# Mutating a minibinder against a Bacillaceae DUF3219 protein

The target is a DUF3219 domain-containing protein from Bacillaceae.

Target sequence: MNIYINDYLITAEEFESSQIYVAAEVKRLIKFSFKVKHEDYHDVTTLLYQNDFRVSVPDEQMNMEATIYNYSTSFTNLYEEGSVGDFYLMLIEK

Starting binder sequence: SPDKMSAEEQAEFNELFEEALEKAGGNEKKKAFIRKDFSRFEKVIKKTGNFSLLLYFVQPFLQ

Modelled complex:
């Protein structure tokens, strides 16, 4: 599934959307995983550090502004060429 | 624009950087990656003020 974050394309796996109540408001929450190659790590992390995103998910007809709700990764050797890490990201609607 | 990293945040950043280098031990390839990565994080934090995200992104180097 294609997710655009500030026009950066992420090919997401295991995409799920839900809602959460925050301060008497209903806010949309998306969670997904994706692969990040050694070569792309700095571009991806620089993007995520903005923590202010315009998110588009065309297959869901979704457009929202979001921030990071949760982030994790399961890689220990990303410093090696040819390595691929698994990224897990949750974004919450602003 | 003003540097958005406080002196306290800079000190904590430097401590995490030194810890990451220490945990890399004699692995020079990993150290080179850490130096490049932390330099980028420092620049982005100074521009954005998003210091709270640092632990998310440096955690793999502290394990």
């Amino acid at each position: 599934m294609n997710i655009y974050i500030n026009d950066y394309l992420i090919t997401a796996e295991e995409f799920e959307s839900s809602q959460i109540y925050v301060a008497a408001e209903v806010k949309r929450l998306i969670k997904f995983s994706f692969k990040v190659k050694h070569e792309d790590y700095h571009d991806v992390t620089t993007l995520l550090y903005q923590n202010d995103f315009r998110v588009s998910v065309p297959d869901e007809q979704m457009n929202m502004e979001a921030t990071i709700y949760n982030y994790s990764t399961s890689f220990t050797n990303l410093y090696e060429e040819g390595s691929v890490g698994d990224f897990y990201l949750m974004l919450i609607e602003k | 624009s003003p540097d958005k990293m406080s002196a306290e945040e800079q000190a904590e950043f430097n401590e995490l950087f030194e810890e990451a280098l220490e945990k890399a031990g004699g692995n020079e390839k990993k150290k080179a990656f850490i130096r490049k990565d932390f330099s980028r994080f420092e620049k982005v934090i100074k521009k954005t003020g998003n210091f709270s995200l640092l632990l998310y992104f440096v955690q793999p180097f502290l394990q």

Every structure and effect reported here comes from a computational prediction of the interface, not from measurement.

## 1. Phe33 to Met, Phe41 to Ile

In binder helix 2, Phe33 contacts target His38, Tyr41, His42, Leu78 and Tyr79, while Phe41 rests on target Tyr49. The variant ranks far worse than the starting design, which remains the template. No reliable complex is predicted. Losing aromatic packing is a plausible cause, though either mutation could be responsible.

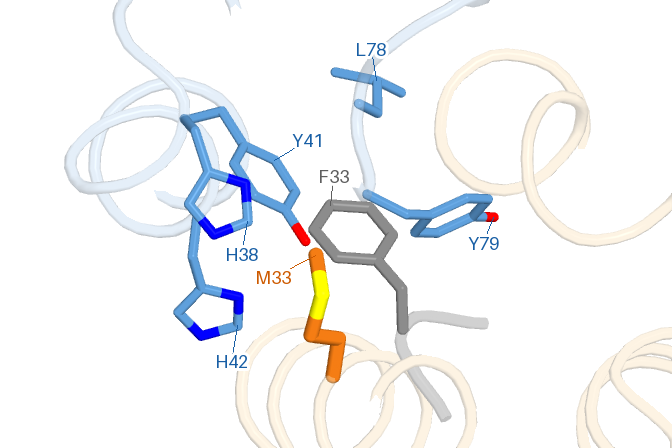
Binder Phe33 (gray) to Met (orange), with target His38, Tyr41, His42, Leu78 and Tyr79 in blue. Throughout, dashed lines are the polar contacts of just the one model drawn; only those that persist from model to model count as bonds in the text.

## 2. Asn50 to Leu, Phe57 to Tyr

Binder loop residue Asn50 hydrogen-bonds to the target backbone at Tyr49 and Gln50. Phe57, in binder helix 3, lies against target Thr45, Leu48, Tyr49 and Tyr71. The pair is expected to hurt, and the binder's placement becomes uncertain. Leucine cannot form side-chain hydrogen bonds, and tyrosine may push a hydroxyl into a largely nonpolar patch.

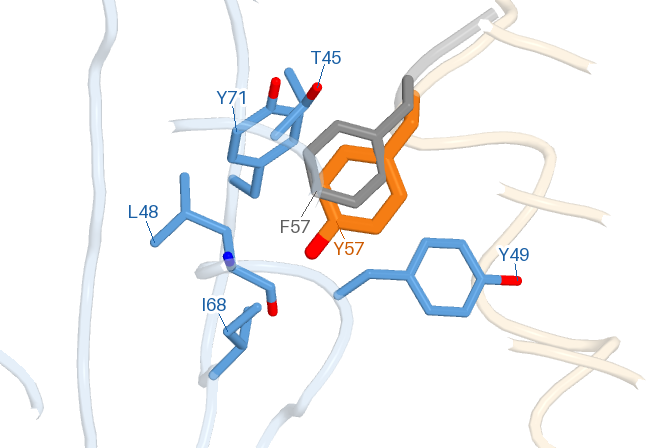
Binder Phe57 to Tyr, near target Leu48, Tyr49, Ile68 and Tyr71.

## 3. Asp37 to Phe, Tyr56 to Leu

Asp37 in binder helix 2 hydrogen-bonds to target Tyr41 and His42, and Tyr56 in helix 3 leans on target Tyr71. This variant ranks better and becomes the template.

Both new side chains pack against the same partners. Binder Phe51 gains a backbone hydrogen bond to target Tyr49, while binder Asn50 and Phe57 each lose a hydrogen bond. Burying a ring at position 37 may cost less than burying a carboxylate, but Leu56 could also contribute.

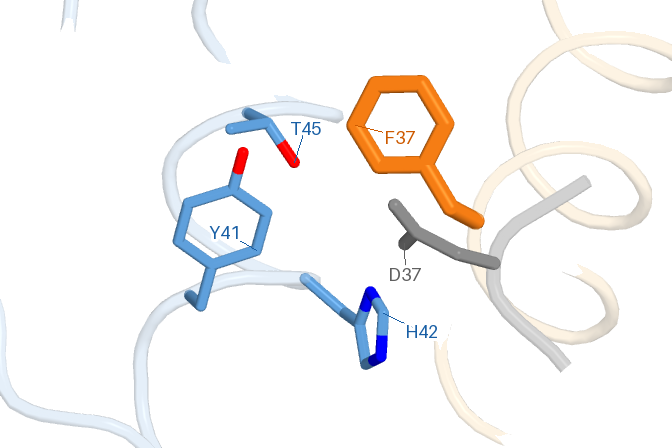
Binder Asp37 to Phe, beside target Tyr41, His42 and Thr45.

## 4. Lys30 to Leu, Phe57 to Val

Lys30 in binder helix 2 lies along target Tyr79, and binder Phe57 now contacts target Leu48, Tyr49, Ile68 and Tyr71. The result is computed to be strongly unfavorable, with no dependable binding mode. Valine is probably too short to cover the phenylalanine's patch, and it suits helices less well.

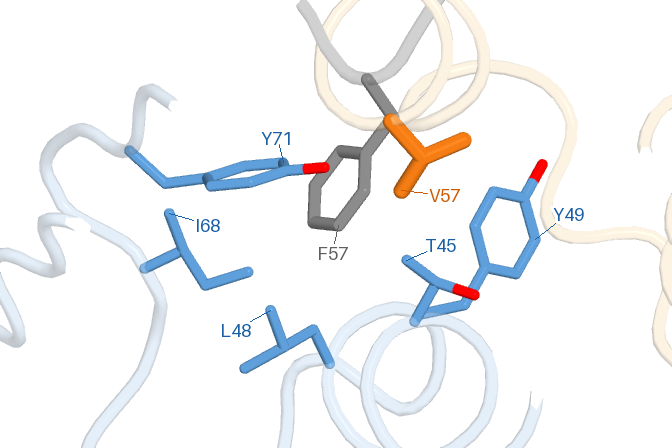
Binder Phe57 to Val, with target Leu48, Tyr49, Ile68 and Tyr71.

## 5. Asn27 to Asp, Val44 to Pro

Binder loop residue Asn27 hydrogen-bonds to target Tyr79, and Val44 in helix 2 touches target Tyr49. The variant ranks about level with the template, which is kept.

Neither replacement holds a steady contact, and binder Asn50 and Phe51 lose hydrogen bonds. New backbone hydrogen bonds from binder Phe33 and Phe37 to target His42 may compensate, along with binder Ile34 reaching target Tyr79.

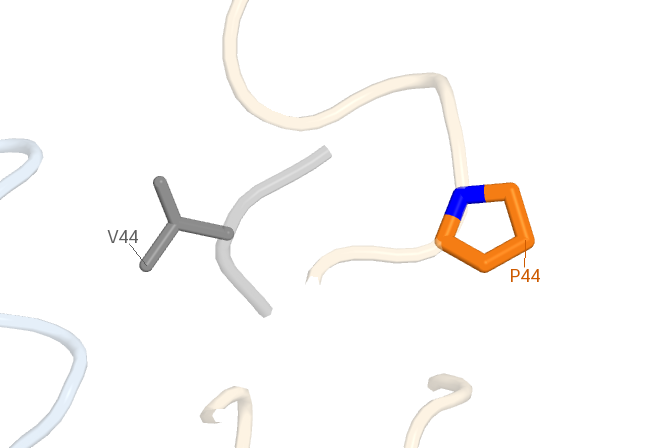
Binder Val44 to Pro, with the old binder overlaid on the new pose and no target residue near enough to draw.

## 6. Phe33 to Met, Phe57 to Met

Binder Phe33 occupies the patch around target His38 and Tyr79, and binder Phe57 the one around target Leu48 and Tyr71. This variant underperforms badly in silico and cannot be placed with confidence. Methionine is hydrophobic too, so a flat, rigid ring may be what matters at one or both sites.

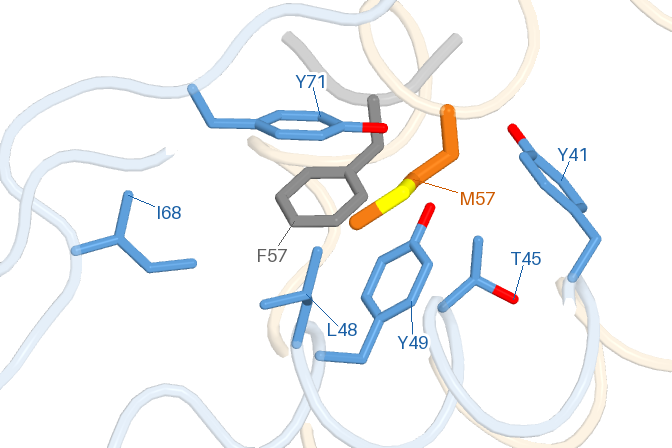
Binder Phe57 to Met, among target Tyr41, Leu48, Tyr49 and Tyr71.

## 7. Leu53 to Val, Phe61 to Tyr

In binder helix 3, Leu53 contacts target Tyr49 and Asn51, while Phe61 only grazes target Tyr41. The combination ranks far worse.

Val53 keeps the same partners, and Tyr61 hydrogen-bonds to target Tyr41 and meets target Phe75. However, target Tyr49 loses packing from binder Ile45 and backbone hydrogen bonds from binder Asn50 and Phe51, which may outweigh those gains.

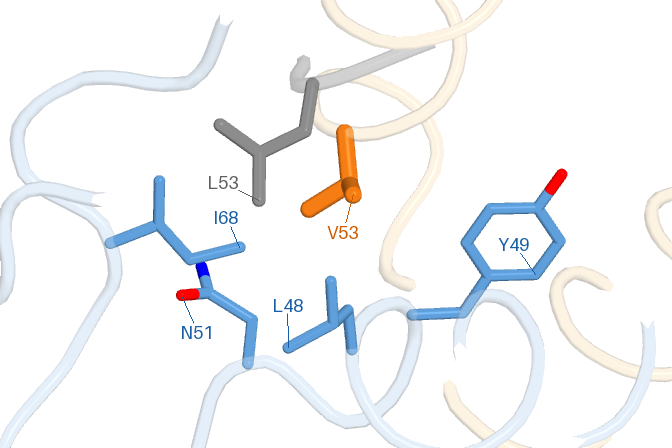
Binder Leu53 to Val, near target Leu48, Tyr49, Asn51 and Ile68.

## 8. Arg40 to Asn, Pro60 to Ile

Arg40 in binder helix 2 engages target His42 by packing, Asp43 by a salt bridge and Thr46 by a hydrogen bond. Pro60 in binder helix 3 sits on target Thr73 and Phe75. These mutations are expected to hurt greatly.

Both replacements merely brush the target, and binder Asn27 lets go of target Tyr79. Asparagine lacks arginine's reach and charge, which likely explains part of the drop.

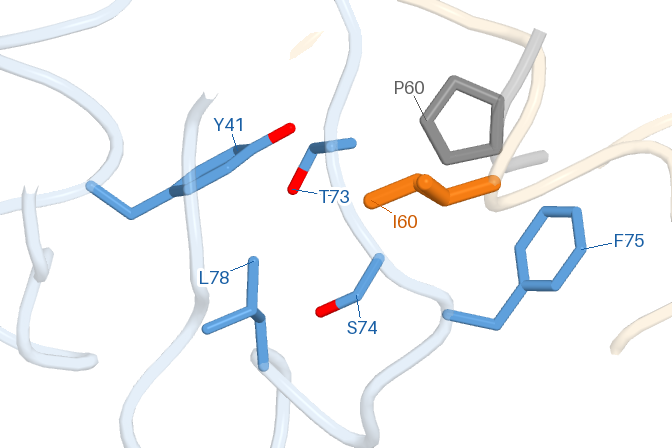
Binder Pro60 to Ile, with target Tyr41, Thr73, Phe75 and Leu78.

## 9. Phe41 to Tyr, Phe57 to Val

Binder Phe41 contacts target Thr45 and Tyr49, and binder Phe57 shares that tyrosine. The variant ranks far below the template and yields no trustworthy complex. Val57 also appears in variant 4, which casts suspicion on the small side chain without clearing the new hydroxyl at binder position 41.

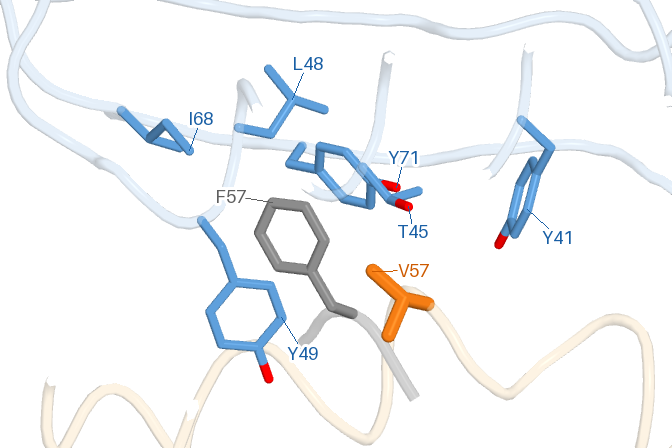
Binder Phe57 to Val, beside target Thr45, Leu48, Tyr49 and Tyr71.

## 10. Asn27 to Leu, Arg40 to Phe

Binder Asn27 makes a polar contact with target Tyr79, as binder Arg40 does with target Asp43 and Thr46. The pair is computed to be highly unfavorable, and the docking is unresolved. Neither hydrophobic side chain can reproduce those interactions, a likely source of the penalty.

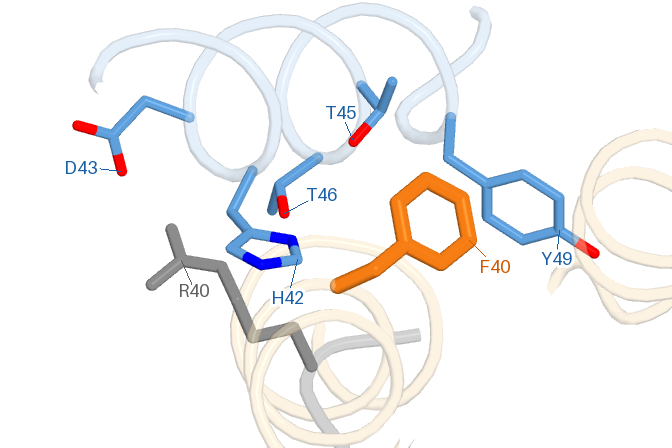
Binder Arg40 to Phe, overlaid on the template's pose near target His42, Asp43 and Thr46.

## 11. Lys29 to Arg, Phe33 to Leu

Lys29 in binder helix 2 forms a salt bridge with target Glu80, close to where binder Phe33 meets target Leu78 and Tyr79. The variant underperforms severely in silico, leaving no credible pose. Since arginine preserves the charge, the missing ring is the likelier cause, consistent with both Met33 variants.

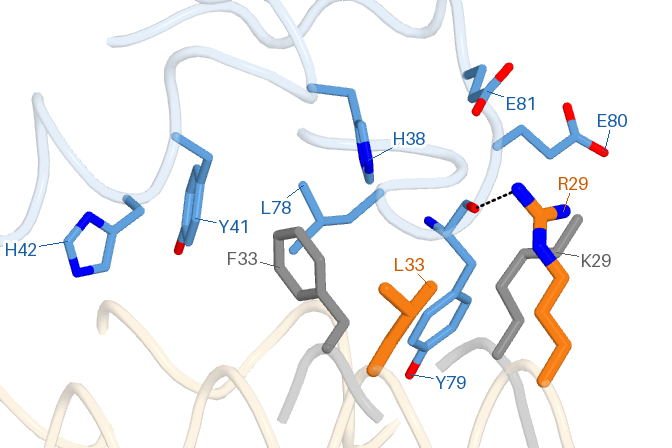
Binder Phe33 to Leu and Lys29 to Arg, with target His38, Tyr41, His42, Tyr79 and Glu80.

## 12. Phe37 to Glu, Phe61 to Tyr

Binder Phe37 covers target Tyr41 and His42, and binder Phe61 lightly touches the same tyrosine. This variant ranks much worse.

Tyr61 repeats its contacts from variant 7. Glu37 touches only target Tyr41, binder Phe33 loses target His42, and binder Arg40 trades its salt bridge for a hydrogen bond to that histidine. A carboxylate may fit poorly here, although Tyr61 could share the blame.

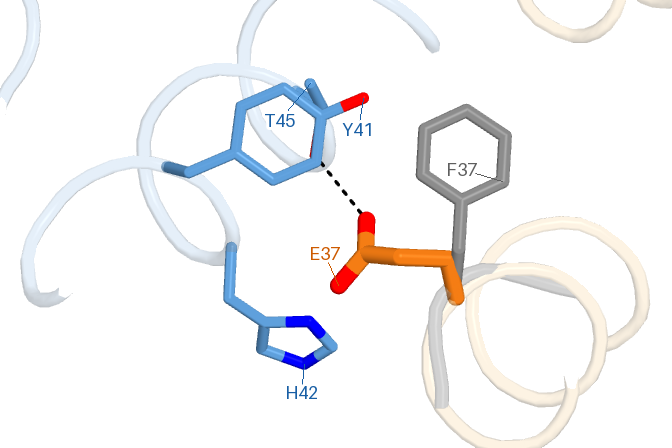
Binder Phe37 to Glu, near target Tyr41, His42 and Thr45.

## 13. Asn27 to Asp, Phe37 to His

In the template, binder Asn27 bonds to target Tyr79 and binder Phe37 rests on target Tyr41 and His42. Together the mutations are expected to hurt substantially, and no reliable arrangement emerges. Asp27 is tolerated in variant 5, so the trouble may lie with the more polar ring or with the combination.

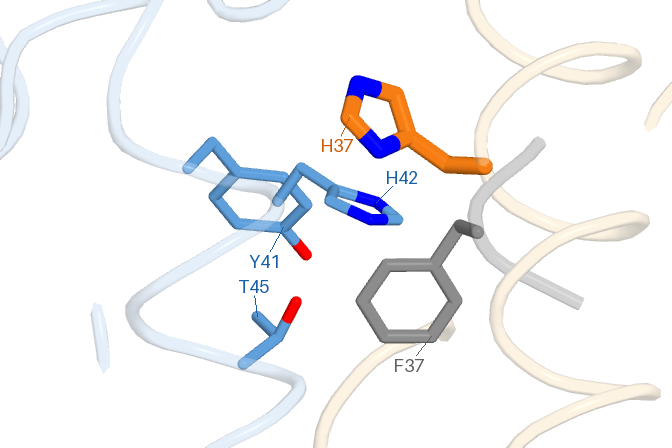
Binder Phe37 to His, with target Tyr41, His42 and Thr45.

## 14. Phe41 to Ile, Phe57 to Gln

Both binder phenylalanines press against target Tyr49, with Phe57 also reaching target Leu48, Ile68 and Tyr71. The variant ranks far worse, and its contacts cannot be predicted reliably. Glutamine would bring an amide to a mostly hydrophobic surface, while branched isoleucine may fit its site poorly.

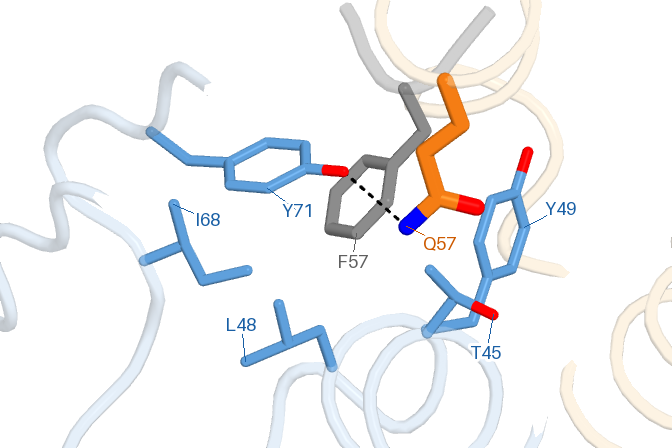
Binder Phe57 to Gln, among target Leu48, Tyr49, Ile68 and Tyr71.

## 15. Lys29 to His, Val44 to His

Binder Lys29 pairs with target Glu80, and binder Val44 contacts target Tyr49. The change is computed to be unfavorable.

His44 lies against target Tyr49 and Gln50 and hydrogen-bonds to the former's backbone. His29 touches target Tyr79 but makes no salt bridge, while binder Asn27 and Phe33 lose target Tyr79 and Leu78, respectively. The losses along this target loop apparently outweigh the gains.

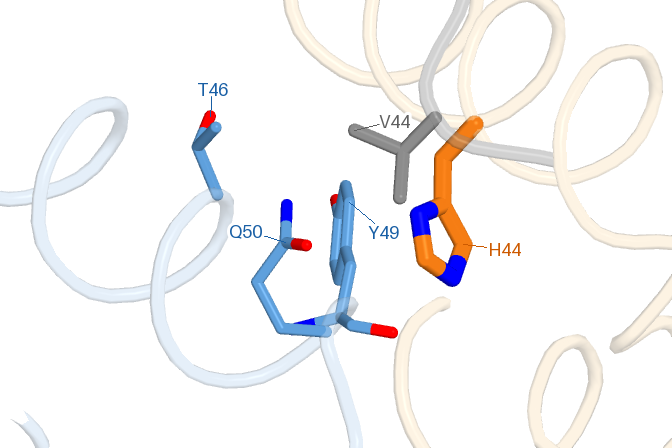
Binder Val44 to His, beside target Thr46, Tyr49 and Gln50.

## 16. Leu21 to Met, Phe37 to His

Leu21 in binder helix 1 has no persistent target contact, whereas binder Phe37 meets target Tyr41 and His42. The ranking is essentially unchanged, so the template stays.

Met21 remains off the interface, and His37 keeps both partners. Binder Arg40 loses its salt bridge but gains hydrogen bonds to target His42 and Thr45. Histidine can apparently supply the ring in this setting, which suggests that variant 13 reflects context.

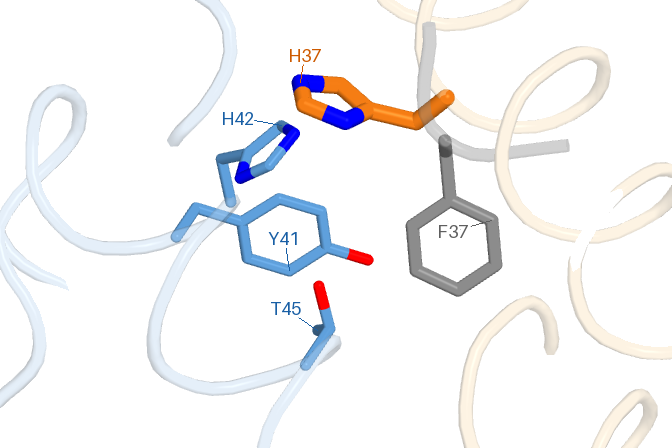
Binder Phe37 to His, near target Tyr41, His42 and Thr45.

## 17. Gln59 to His, Pro60 to Leu

In binder helix 3, Gln59 makes no lasting target contact, and Pro60 rests on target Thr73 and Phe75. The variant underperforms heavily in silico, with no well-defined complex. As with Ile60, a bulkier residue may not reproduce proline's compact fit or its effect on the helix.

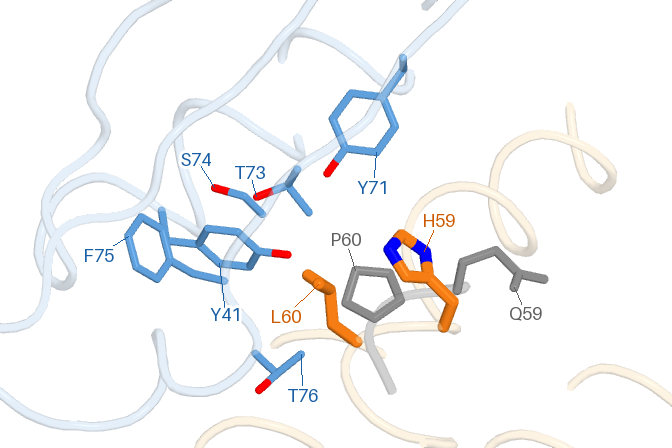
Binder Pro60 to Leu and Gln59 to His, with target Tyr71, Thr73 and Phe75.

## 18. Phe41 to Met, Ser52 to Arg

Binder Phe41 lies on target Thr45 and Tyr49, while Ser52 in binder helix 3 has no regular target partner. This variant ranks far better and becomes the template.

Met41 contacts target Thr46 and Tyr49. Binder Asn50 now packs against that tyrosine and regains its bond to the tyrosine's backbone, and binder Arg40 bonds to the backbone of target His42. Flexible, unbranched methionine may let its neighbors settle closer. Arg52 makes no steady target contact, but an indirect contribution remains possible.

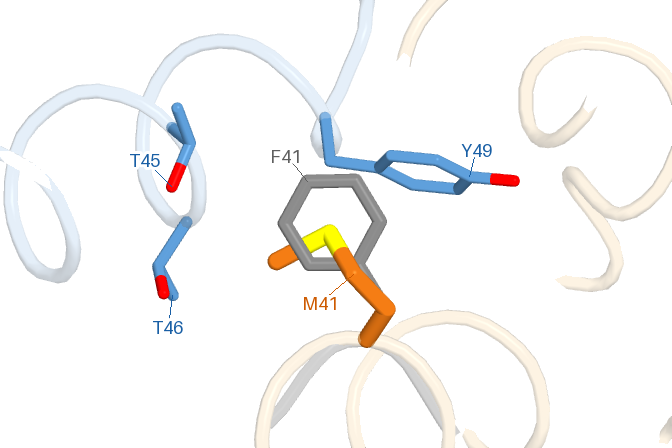
Binder Phe41 to Met, beside target Thr45, Thr46 and Tyr49.

## 19. Met41 to Phe, Asn50 to Tyr

Binder Met41 touches target Thr46 and Tyr49, and binder Asn50 bonds to the target backbone at Tyr49 and Gln50. The variant ranks far worse than the new template.

Phe41 contacts target Thr45, Thr46 and Tyr49. Tyr50 keeps its own backbone bond and meets target Gln50 and Asn51, but the bonds to the target backbone disappear, as does the one from binder Arg40. This fits a preference for Met41, Asn50 or both.

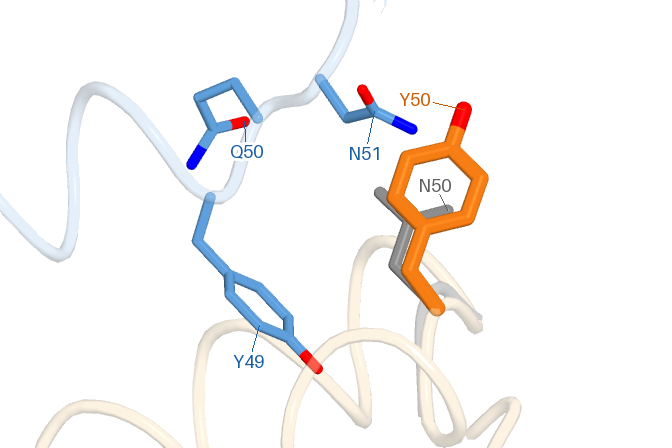
Binder Asn50 to Tyr, near target Tyr49, Gln50 and Asn51.

## The resulting design

The best design is variant 18, which ranks far better than the start and has a confidently predicted interface. It carries Asp37 to Phe, Phe41 to Met, Ser52 to Arg and Tyr56 to Leu.

Final binder sequence: SPDKMSAEEQAEFNELFEEALEKAGGNEKKKAFIRKFFSRMEKVIKKTGNFRLLLLFVQPFLQ

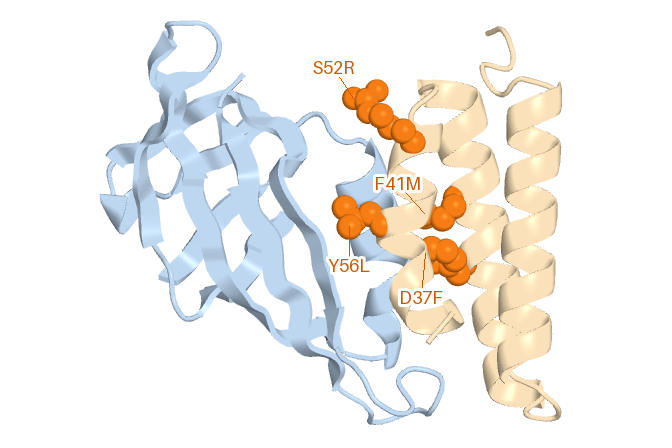
The whole final complex, with the target pale blue, the binder pale orange and side chains that differ from the start as orange spheres.

## What this target wants from a binder

The predictions favor phenylalanine at binder positions 33 and 57. The first sits among target His38, Tyr41, His42, Leu78 and Tyr79, and the second covers target Leu48, Tyr49, Ile68 and Tyr71. They also favor a ring at binder position 37 against target Tyr41, methionine at 41 against target Thr46 and Tyr49, and proline at 60 beside target Phe75. Binder Leu53, Leu56 and Phe61 extend this hydrophobic face.

Around it, the preferred polar contacts are binder Asn50 with the target backbone at Tyr49 and Gln50, binder Arg40 with target Asp43, and binder Lys29 with target Glu80.

On the binder, the predictions argue against nonaromatic residues at 33 or 57, added hydroxyls at 41, 57 or 61, isoleucine at 41, an acid at 37 and bulky hydrophobic residues at 50 or 60. A new hydrogen bond is not expected to help if established contacts are lost along the way. Because every variant pairs two mutations, these preferences for single positions remain inferences.